# A nanobody against acylphosphatase

The starting design is a 121-residue nanobody that sits against a mostly helical surface of acylphosphatase from a Cloacimonadota bacterium.

Target sequence: MAVWELTVTGRVQGVGFRWFVKRLALGMEVTGWVRNMPDSSVLVLAQAQEDVLNVFVSLMRLGNSRASVAKIDISPLDDSKDYYDFEIRK

Starting nanobody: QVQLVESGGGSVQAGGSLRLSCAASGVTSDTLSMGWFRQAPGKQREFVAAIIKIVDYAYYADSVKGRFTITRDNAKNTMYLQMDSLKPEDTAVYYCNAKKEGRGGGPADYWGQGTQVTVSS

The predicted pose of the binder on its target:
Amino acid sequence: MAVWELTVTGRVQGVGFRWFVKRLALGMEVTGWVRNMPDSSVLVLAQAQEDVLNVFVSLMRLGNSRASVAKIDISPLDDSKDYYDFEIRK
Amino acid sequence: QVQLVESGGGSVQAGGSLRLSCAASGVTSDTLSMGWFRQAPGKQREFVAAIIKIVDYAYYADSVKGRFTITRDNAKNTMYLQMDSLKPEDTAVYYCNAKKEGRGGGPADYWGQGTQVTVSS
């Protein structure tokens, strides 16, 4: 199990992207949360097996039809707790 | 409600092939994914393969990548797992799975009863 903090840059706010991320995560056993950031990025905290996280990131880059993902920065976290759902945070 | 029925399990020698089927009913547009898990005696249930519906994408556990292929026939509401180049470590009960969004914001899992796959060396 790994925990990654993902900073998603592009046209990713106001386009249903957080909802897309939540449905993607729940569909592939990724837990954590997603939120909009004041700088117009989206921050994702994702916990899963590392091979699952690699696929999850690749699929987030595809985005939904209205989003345009320019970059995803990955920051692996050393200190983590267990997450059991995937929620959209404000 | 989602109902899942597996078939196609059996015994085969190493290097052989099997094709599992999962007949599904009650699968609706709110379904997030459909896939396969397996459980060997004394081990935890593990992921094998799934199709993620929002992106129509199949993904696999590293241990089966290149040997197993998941497909679906939407007209028949049936999902398949083609298993080639089988190894003794693939011996397990195989479960069909569907995921929907649960009311608490987490996933709701639906499972079949399982089908046994046994691979002899």

Every structure and binding effect described here is computed, not measured. Numbering is sequential along each chain, without an antibody scheme, and residues are the nanobody's unless marked as the target's.

In CDR1, Leu32 rests on target Arg23 and Leu26, and Ser33 hydrogen-bonds to the backbone of target Gly27. CDR2 covers a hydrophobic patch formed by target Trp19, Phe20, Leu24, Met28 and Leu59. In CDR3, salt bridges join Lys99 to target Glu29 and Glu101 to target Lys22.

Each step starts from the best design so far, and changes carry forward only where stated.

## The CDR3 charges and position 52

What impact does Lys99Arg + Lys100Ala have on predicted binding strength?

It is about unaffected. Arginine keeps the positive charge and the salt bridge with target Glu29, while position 100 has no lasting contact before or after. Glu101 gains a bridge to target Arg23, without evident benefit.

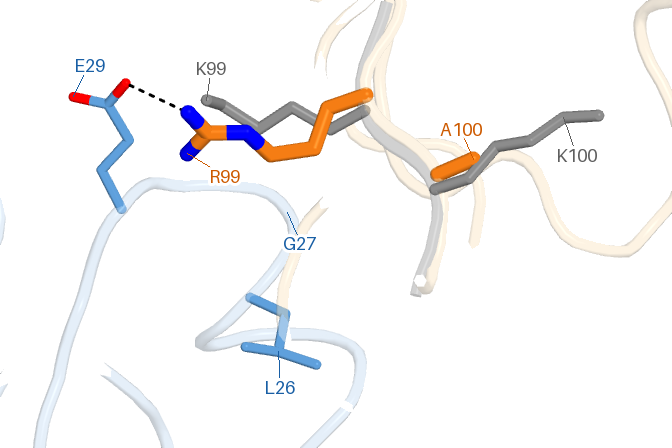
Lys99Arg + Lys100Ala near target Leu26, Gly27 and Glu29, with old side chains gray, new ones orange and target residues blue. Here and below, any dashes link polar atoms that lie close in one sampled model; some don't hold up in repeat predictions, and the text doesn't count them.

Is the Asp30Gln + Ile52Tyr variant expected to bind better or worse?

Far worse, by prediction. Asp30 only grazed target Arg23, but Ile52 lay against target Leu24 and Met28. The variant cannot be placed reliably, perhaps because tyrosine is too bulky there.

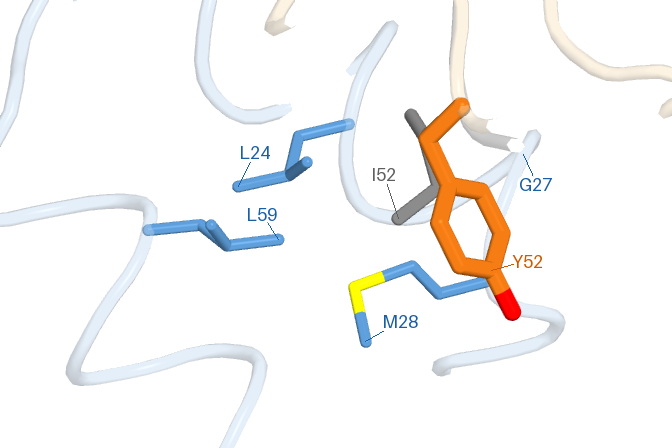
Ile52Tyr with target Leu24, Gly27, Met28 and Leu59.

Should Tyr57Val + Lys99Arg + Asp109Asn go into an affinity-maturation round?

Yes; it boosts predicted binding, and all three changes carry forward. Val57 still reaches target Leu59, and Val55 gains target Leu62. Arg99 keeps its salt bridge and adds a hydrogen bond to the backbone of target Gly27. Asn109 removes a negative charge beside target Glu29, plausibly easing repulsion, though no single change can be credited.

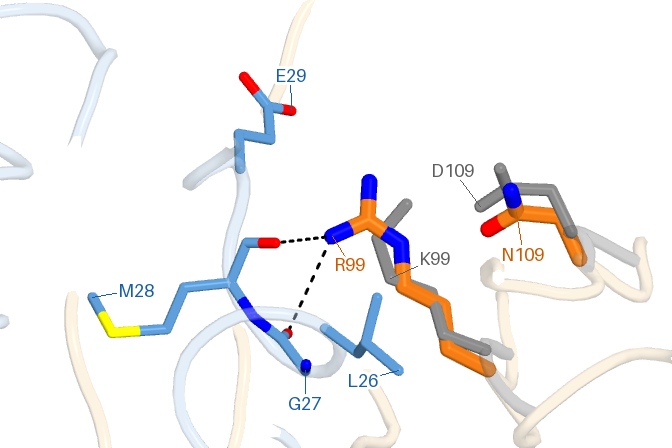
Lys99Arg + Asp109Asn with target Leu26, Gly27, Met28 and Glu29.

What does Ile52Val + Arg99Lys + Glu101Leu do to the interaction?

Nothing notable; the modelled interaction holds. Lys99 still pairs with target Glu29, Val52 only brushes target Leu24 and Met28, and Leu101 gives up the bridge to target Lys22. Ile54 also leaves target Trp19. The contacts do not explain why these losses cost so little.

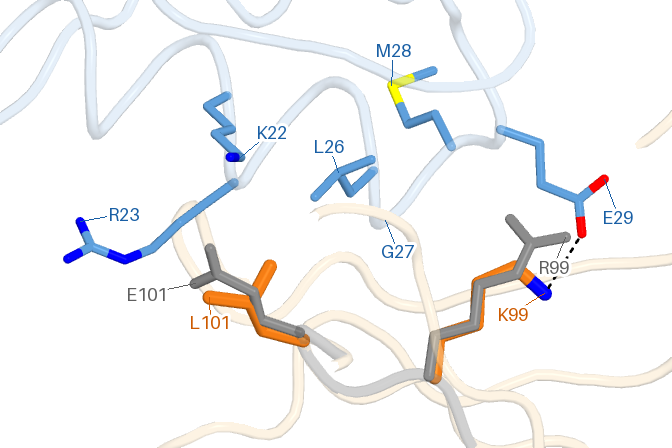
Arg99Lys + Glu101Leu near target Lys22, Leu26 and Glu29.

## CDR1 and CDR2 on the helices

Would Leu32Phe + Ser33Ala make a stronger or a weaker candidate?

A far weaker one, the prediction says. Phe32 keeps leucine's contacts with target Arg23 and Leu26, but Ala33 lacks the hydroxyl that bonded to target Gly27. That loss is a likely cause, although the larger ring may contribute.

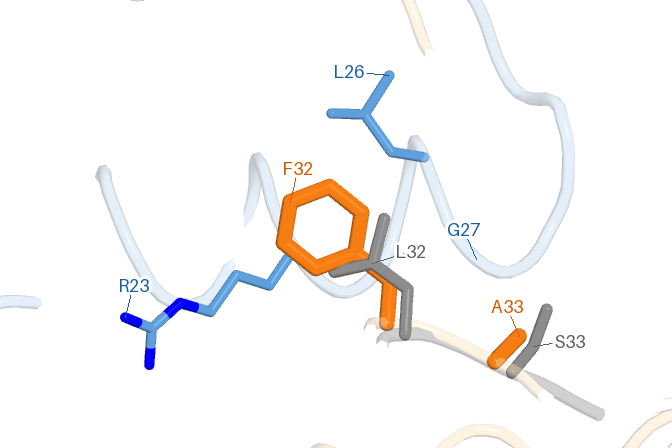
Leu32Phe + Ser33Ala with target Arg23, Leu26 and Gly27.

How does Ile54Val + Tyr59His + Glu101Tyr affect the design?

Predicted binding strength decreases. Val54 no longer reaches target Trp19, His59 loses target Met28, and uncharged Tyr101 cannot form the salt bridge with target Lys22. Arg99 shifts its hydrogen bond from target Gly27 to target Leu26. Thinner hydrophobic coverage may be part of the cost.

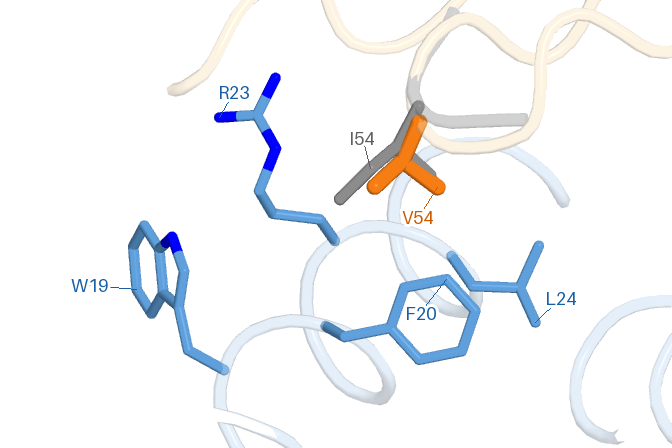
Ile54Val with target Trp19, Phe20, Arg23 and Leu24.

Does Ile52Val + Ile54Leu look better or worse than the best design so far?

Worse; computed binding drops. Val52 keeps target Met28, but Leu54 loses target Trp19 and Val55 loses target Leu62, while Asp62 gains contact with target Asp51. Leucine and isoleucine are the same size, so branching may matter at position 54.

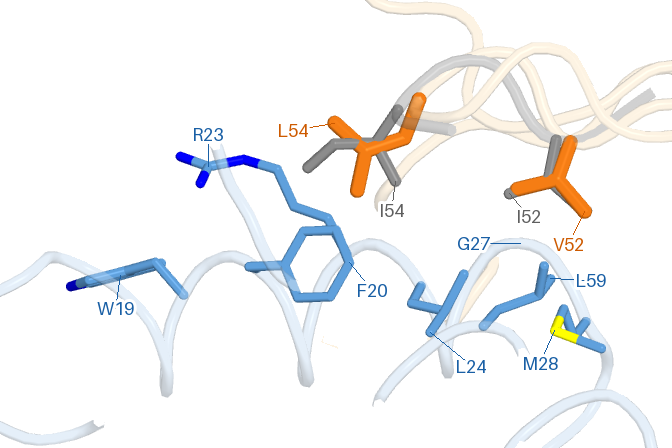
Ile52Val + Ile54Leu near target Trp19, Phe20, Leu24 and Met28.

Does Ser29Tyr + Val57Phe + Gly105Trp belong in a maturation round?

No; it is predicted to undermine binding severely. Tyr29 loses the backbone hydrogen bond that Ser29 made with target Arg23, and Trp105 loses glycine's light touch on target Leu26 and Phe86. Phe57 meets target Leu59 as valine did. None of these large rings finds a new partner.

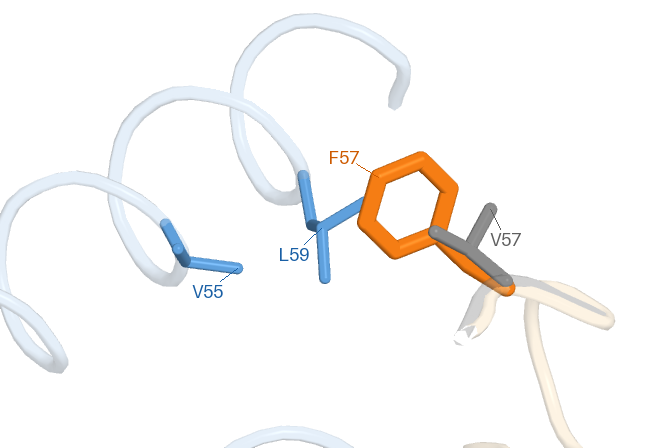
Val57Phe with target Val55 and Leu59.

## The loops around target Gly27

Is Ser29Gly + Ser33Phe + Pro107His at least as good as the best design so far?

No, its predicted binding falls far short. No dependable bound arrangement emerges, so the new contacts are unknown. Ser29 and Ser33 both made hydrogen bonds, whereas Pro107 merely skimmed target Leu26. Phenylalanine cannot replace serine's bond to target Gly27 and may crowd the site.

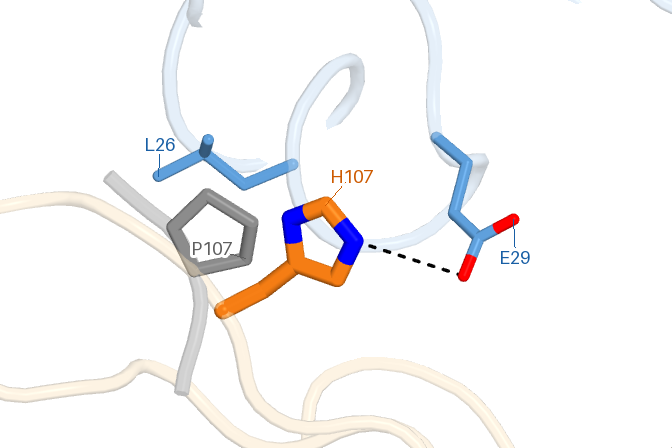
Pro107His with target Leu26 and Glu29.

What happens to the interaction with Ile52Val + Glu101Lys?

It loosens greatly in the model, which finds no convincing placement. Glu101 paired with target Lys22, so lysine would bring like charges together. Because Ile52Val was tolerated alongside neutral Leu101, the charge reversal is the likelier cause.

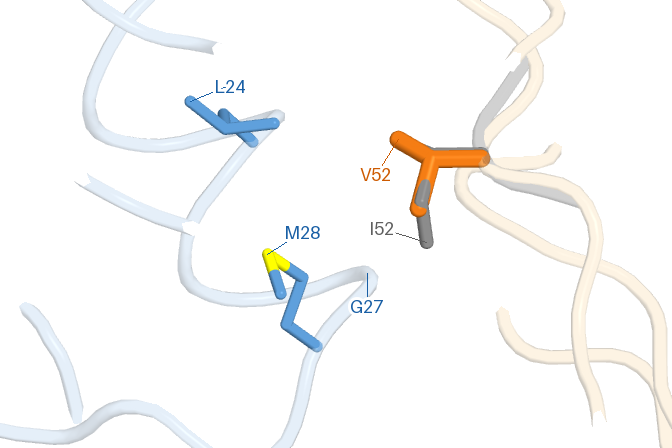
Ile52Val, overlaid on the earlier design's pose, with target Leu24, Gly27 and Met28.

Is Ile52Leu + Ile54Pro + Gly105Ser a stronger or a weaker candidate?

It is predicted to be much weaker, and its position on the target is uncertain. The isoleucines covered much of the hydrophobic patch, while Gly105 made only glancing contact. Proline may both shrink that coverage and distort CDR2.

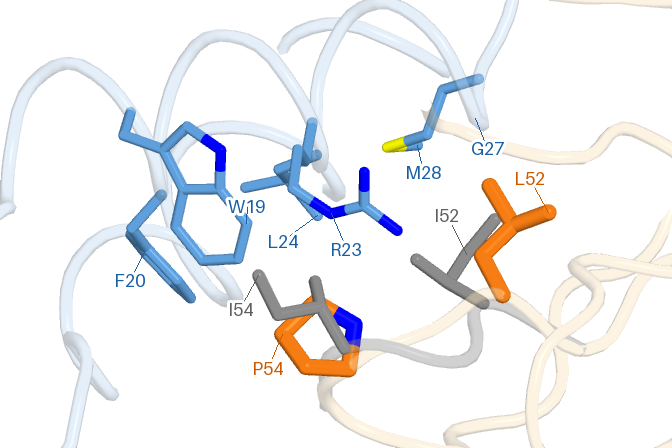
Ile52Leu + Ile54Pro, overlaid on the earlier design's pose, near target Trp19, Phe20, Leu24 and Met28.

What is the impact of Val57Leu + Arg99Tyr + Gly105Arg?

Computed binding strength decreases sharply, leaving no trustworthy complex to inspect. Tyrosine cannot reproduce the salt bridge from Arg99 to target Glu29, which may explain it. Extra bulk at position 57, beside target Leu59, or at position 105 could also matter.

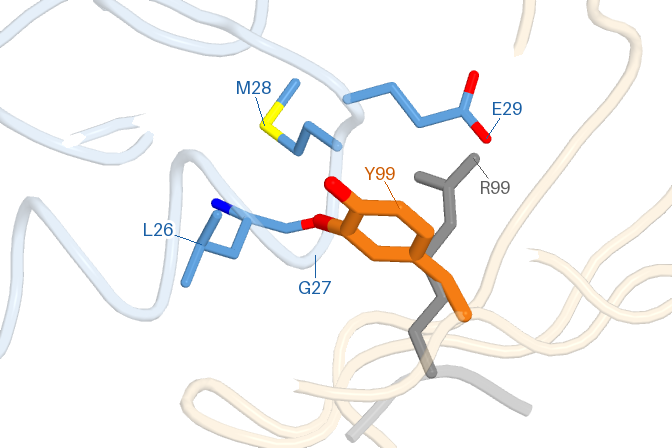
Arg99Tyr with target Leu26, Gly27, Met28 and Glu29.

Would someone ordering Asp30Phe + Ser33Gly expect better or worse binding?

Much worse; predicted binding drops steeply. Phe30 finds no stable partner, and Gly33 loses the hydrogen bond and most of the contact with target Gly27. Framework Phe47 now meets target Gln49 and Val52 while Glu101 loses its bridge to target Lys22, suggesting that the nanobody shifts.

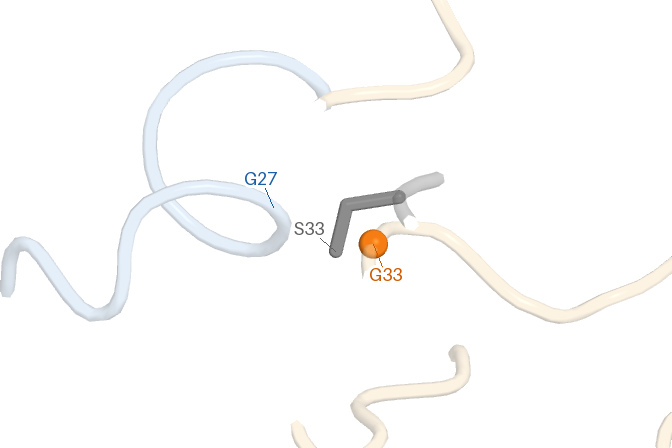
Ser33Gly with target Gly27.

## The hydrophobic patch and the interface rim

Should Ile52Val + Lys100Val + Gly102Asn join a maturation round?

Yes; it is predicted to boost binding, and all three changes are kept. Val52 leans on target Leu24, where isoleucine favored target Met28. Positions 100 and 102 have no persistent target contact either way, and Glu101 loses its bridge to target Lys22. The contacts leave the gain unexplained.

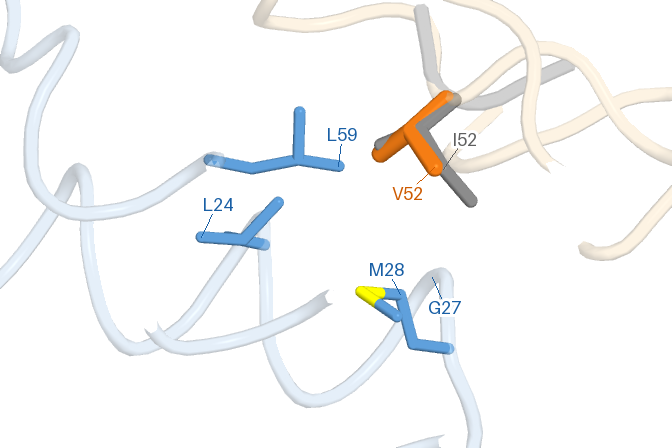
Ile52Val with target Leu24, Gly27, Met28 and Leu59.

What does Val57Met + Tyr59Trp + Asn109His do to the interaction?

It loosens the predicted interaction. Met57 retains target Leu59, and His109 preserves the hydrogen bond that Asn109 now makes with target Glu29. Trp59 keeps target Met28 and Val55 and adds target Val52. The cause of the decline is not apparent from these contacts.

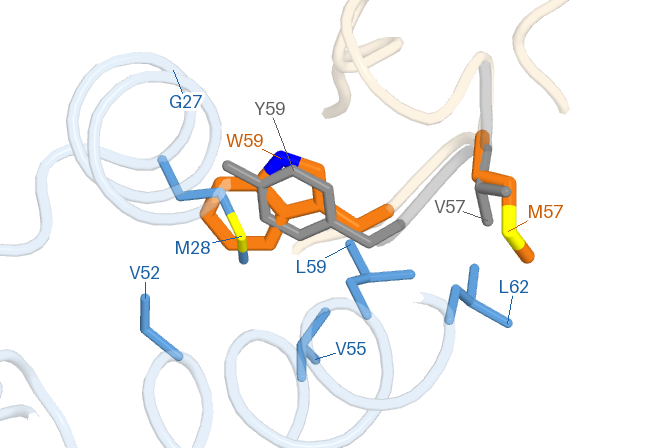
Val57Met + Tyr59Trp near target Met28, Val52, Val55 and Leu59.

Does Ser29Gln + Ile54Phe + Pro107Val clear the bar set by the best design so far?

No, its modelled binding falls short. Gln29 keeps the backbone bond to target Arg23, and Val107 stays on target Leu26. However, Phe54 loses target Trp19, Val52 loses target Leu24, and Val55 loses target Leu62. The ring may unsettle packing across CDR2.

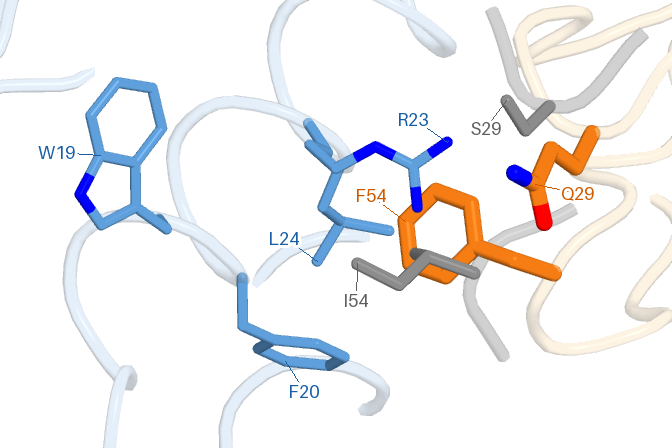
Ser29Gln + Ile54Phe with target Trp19, Phe20, Arg23 and Leu24.

Would Lys53Leu + Pro107Ala give a stronger or a weaker candidate?

Stronger, by prediction, and both changes are kept. Position 53 has no regular target contact before or after, and Ala107 touches target Leu26 more lightly than proline did. Leu32 gains target Gly27 and Val52 gains target Leu59, while Ile54 leaves target Leu24. The benefit may come indirectly, from how the loops settle.

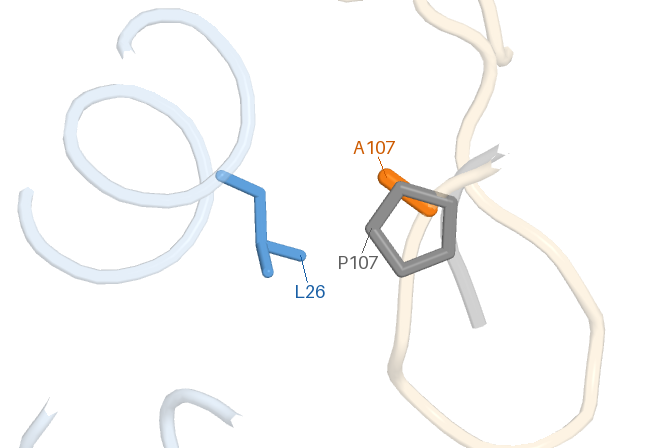
Pro107Ala with target Leu26.

## The whole interface

The best design overall carries Ile52Val + Lys53Leu + Tyr57Val + Lys99Arg + Lys100Val + Gly102Asn + Pro107Ala + Asp109Asn. It is predicted to bind far better than the starting design, with a confidently modelled interface.

Its sequence: QVQLVESGGGSVQAGGSLRLSCAASGVTSDTLSMGWFRQAPGKQREFVAAIVLIVDVAYYADSVKGRFTITRDNAKNTMYLQMDSLKPEDTAVYYCNARVENRGGGAANYWGQGTQVTVSS

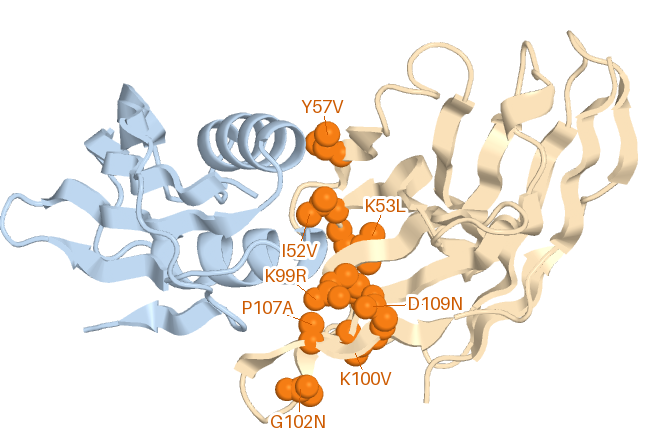
The final complex, with the target pale blue, the nanobody pale orange and side chains that differ from the start as orange spheres.

On the hydrophobic patch, the predictions favor compact, branched side chains: valine at 52, 55 and 57, and isoleucine at 54, which reaches target Trp19. Beside them, Tyr59 covers target Met28 and Val55. In CDR1 they favor Leu32 and especially Ser33, whose small side chain bonds to the backbone of target Gly27. Every variant lacking that serine fares far worse, though each carries other changes too.

Near target Glu29, they favor arginine or lysine at 99 and neutral asparagine at 109. Glu101 suits the basic pair of target Lys22 and Arg23, although its salt bridge appears dispensable.

Since changes come in groups, the cautions are inferences as well. The predictions argue against replacing Ser33, Ile54 or Tyr59, adding bulk at 52 or 57, removing the positive charge at 99, or introducing one at 101.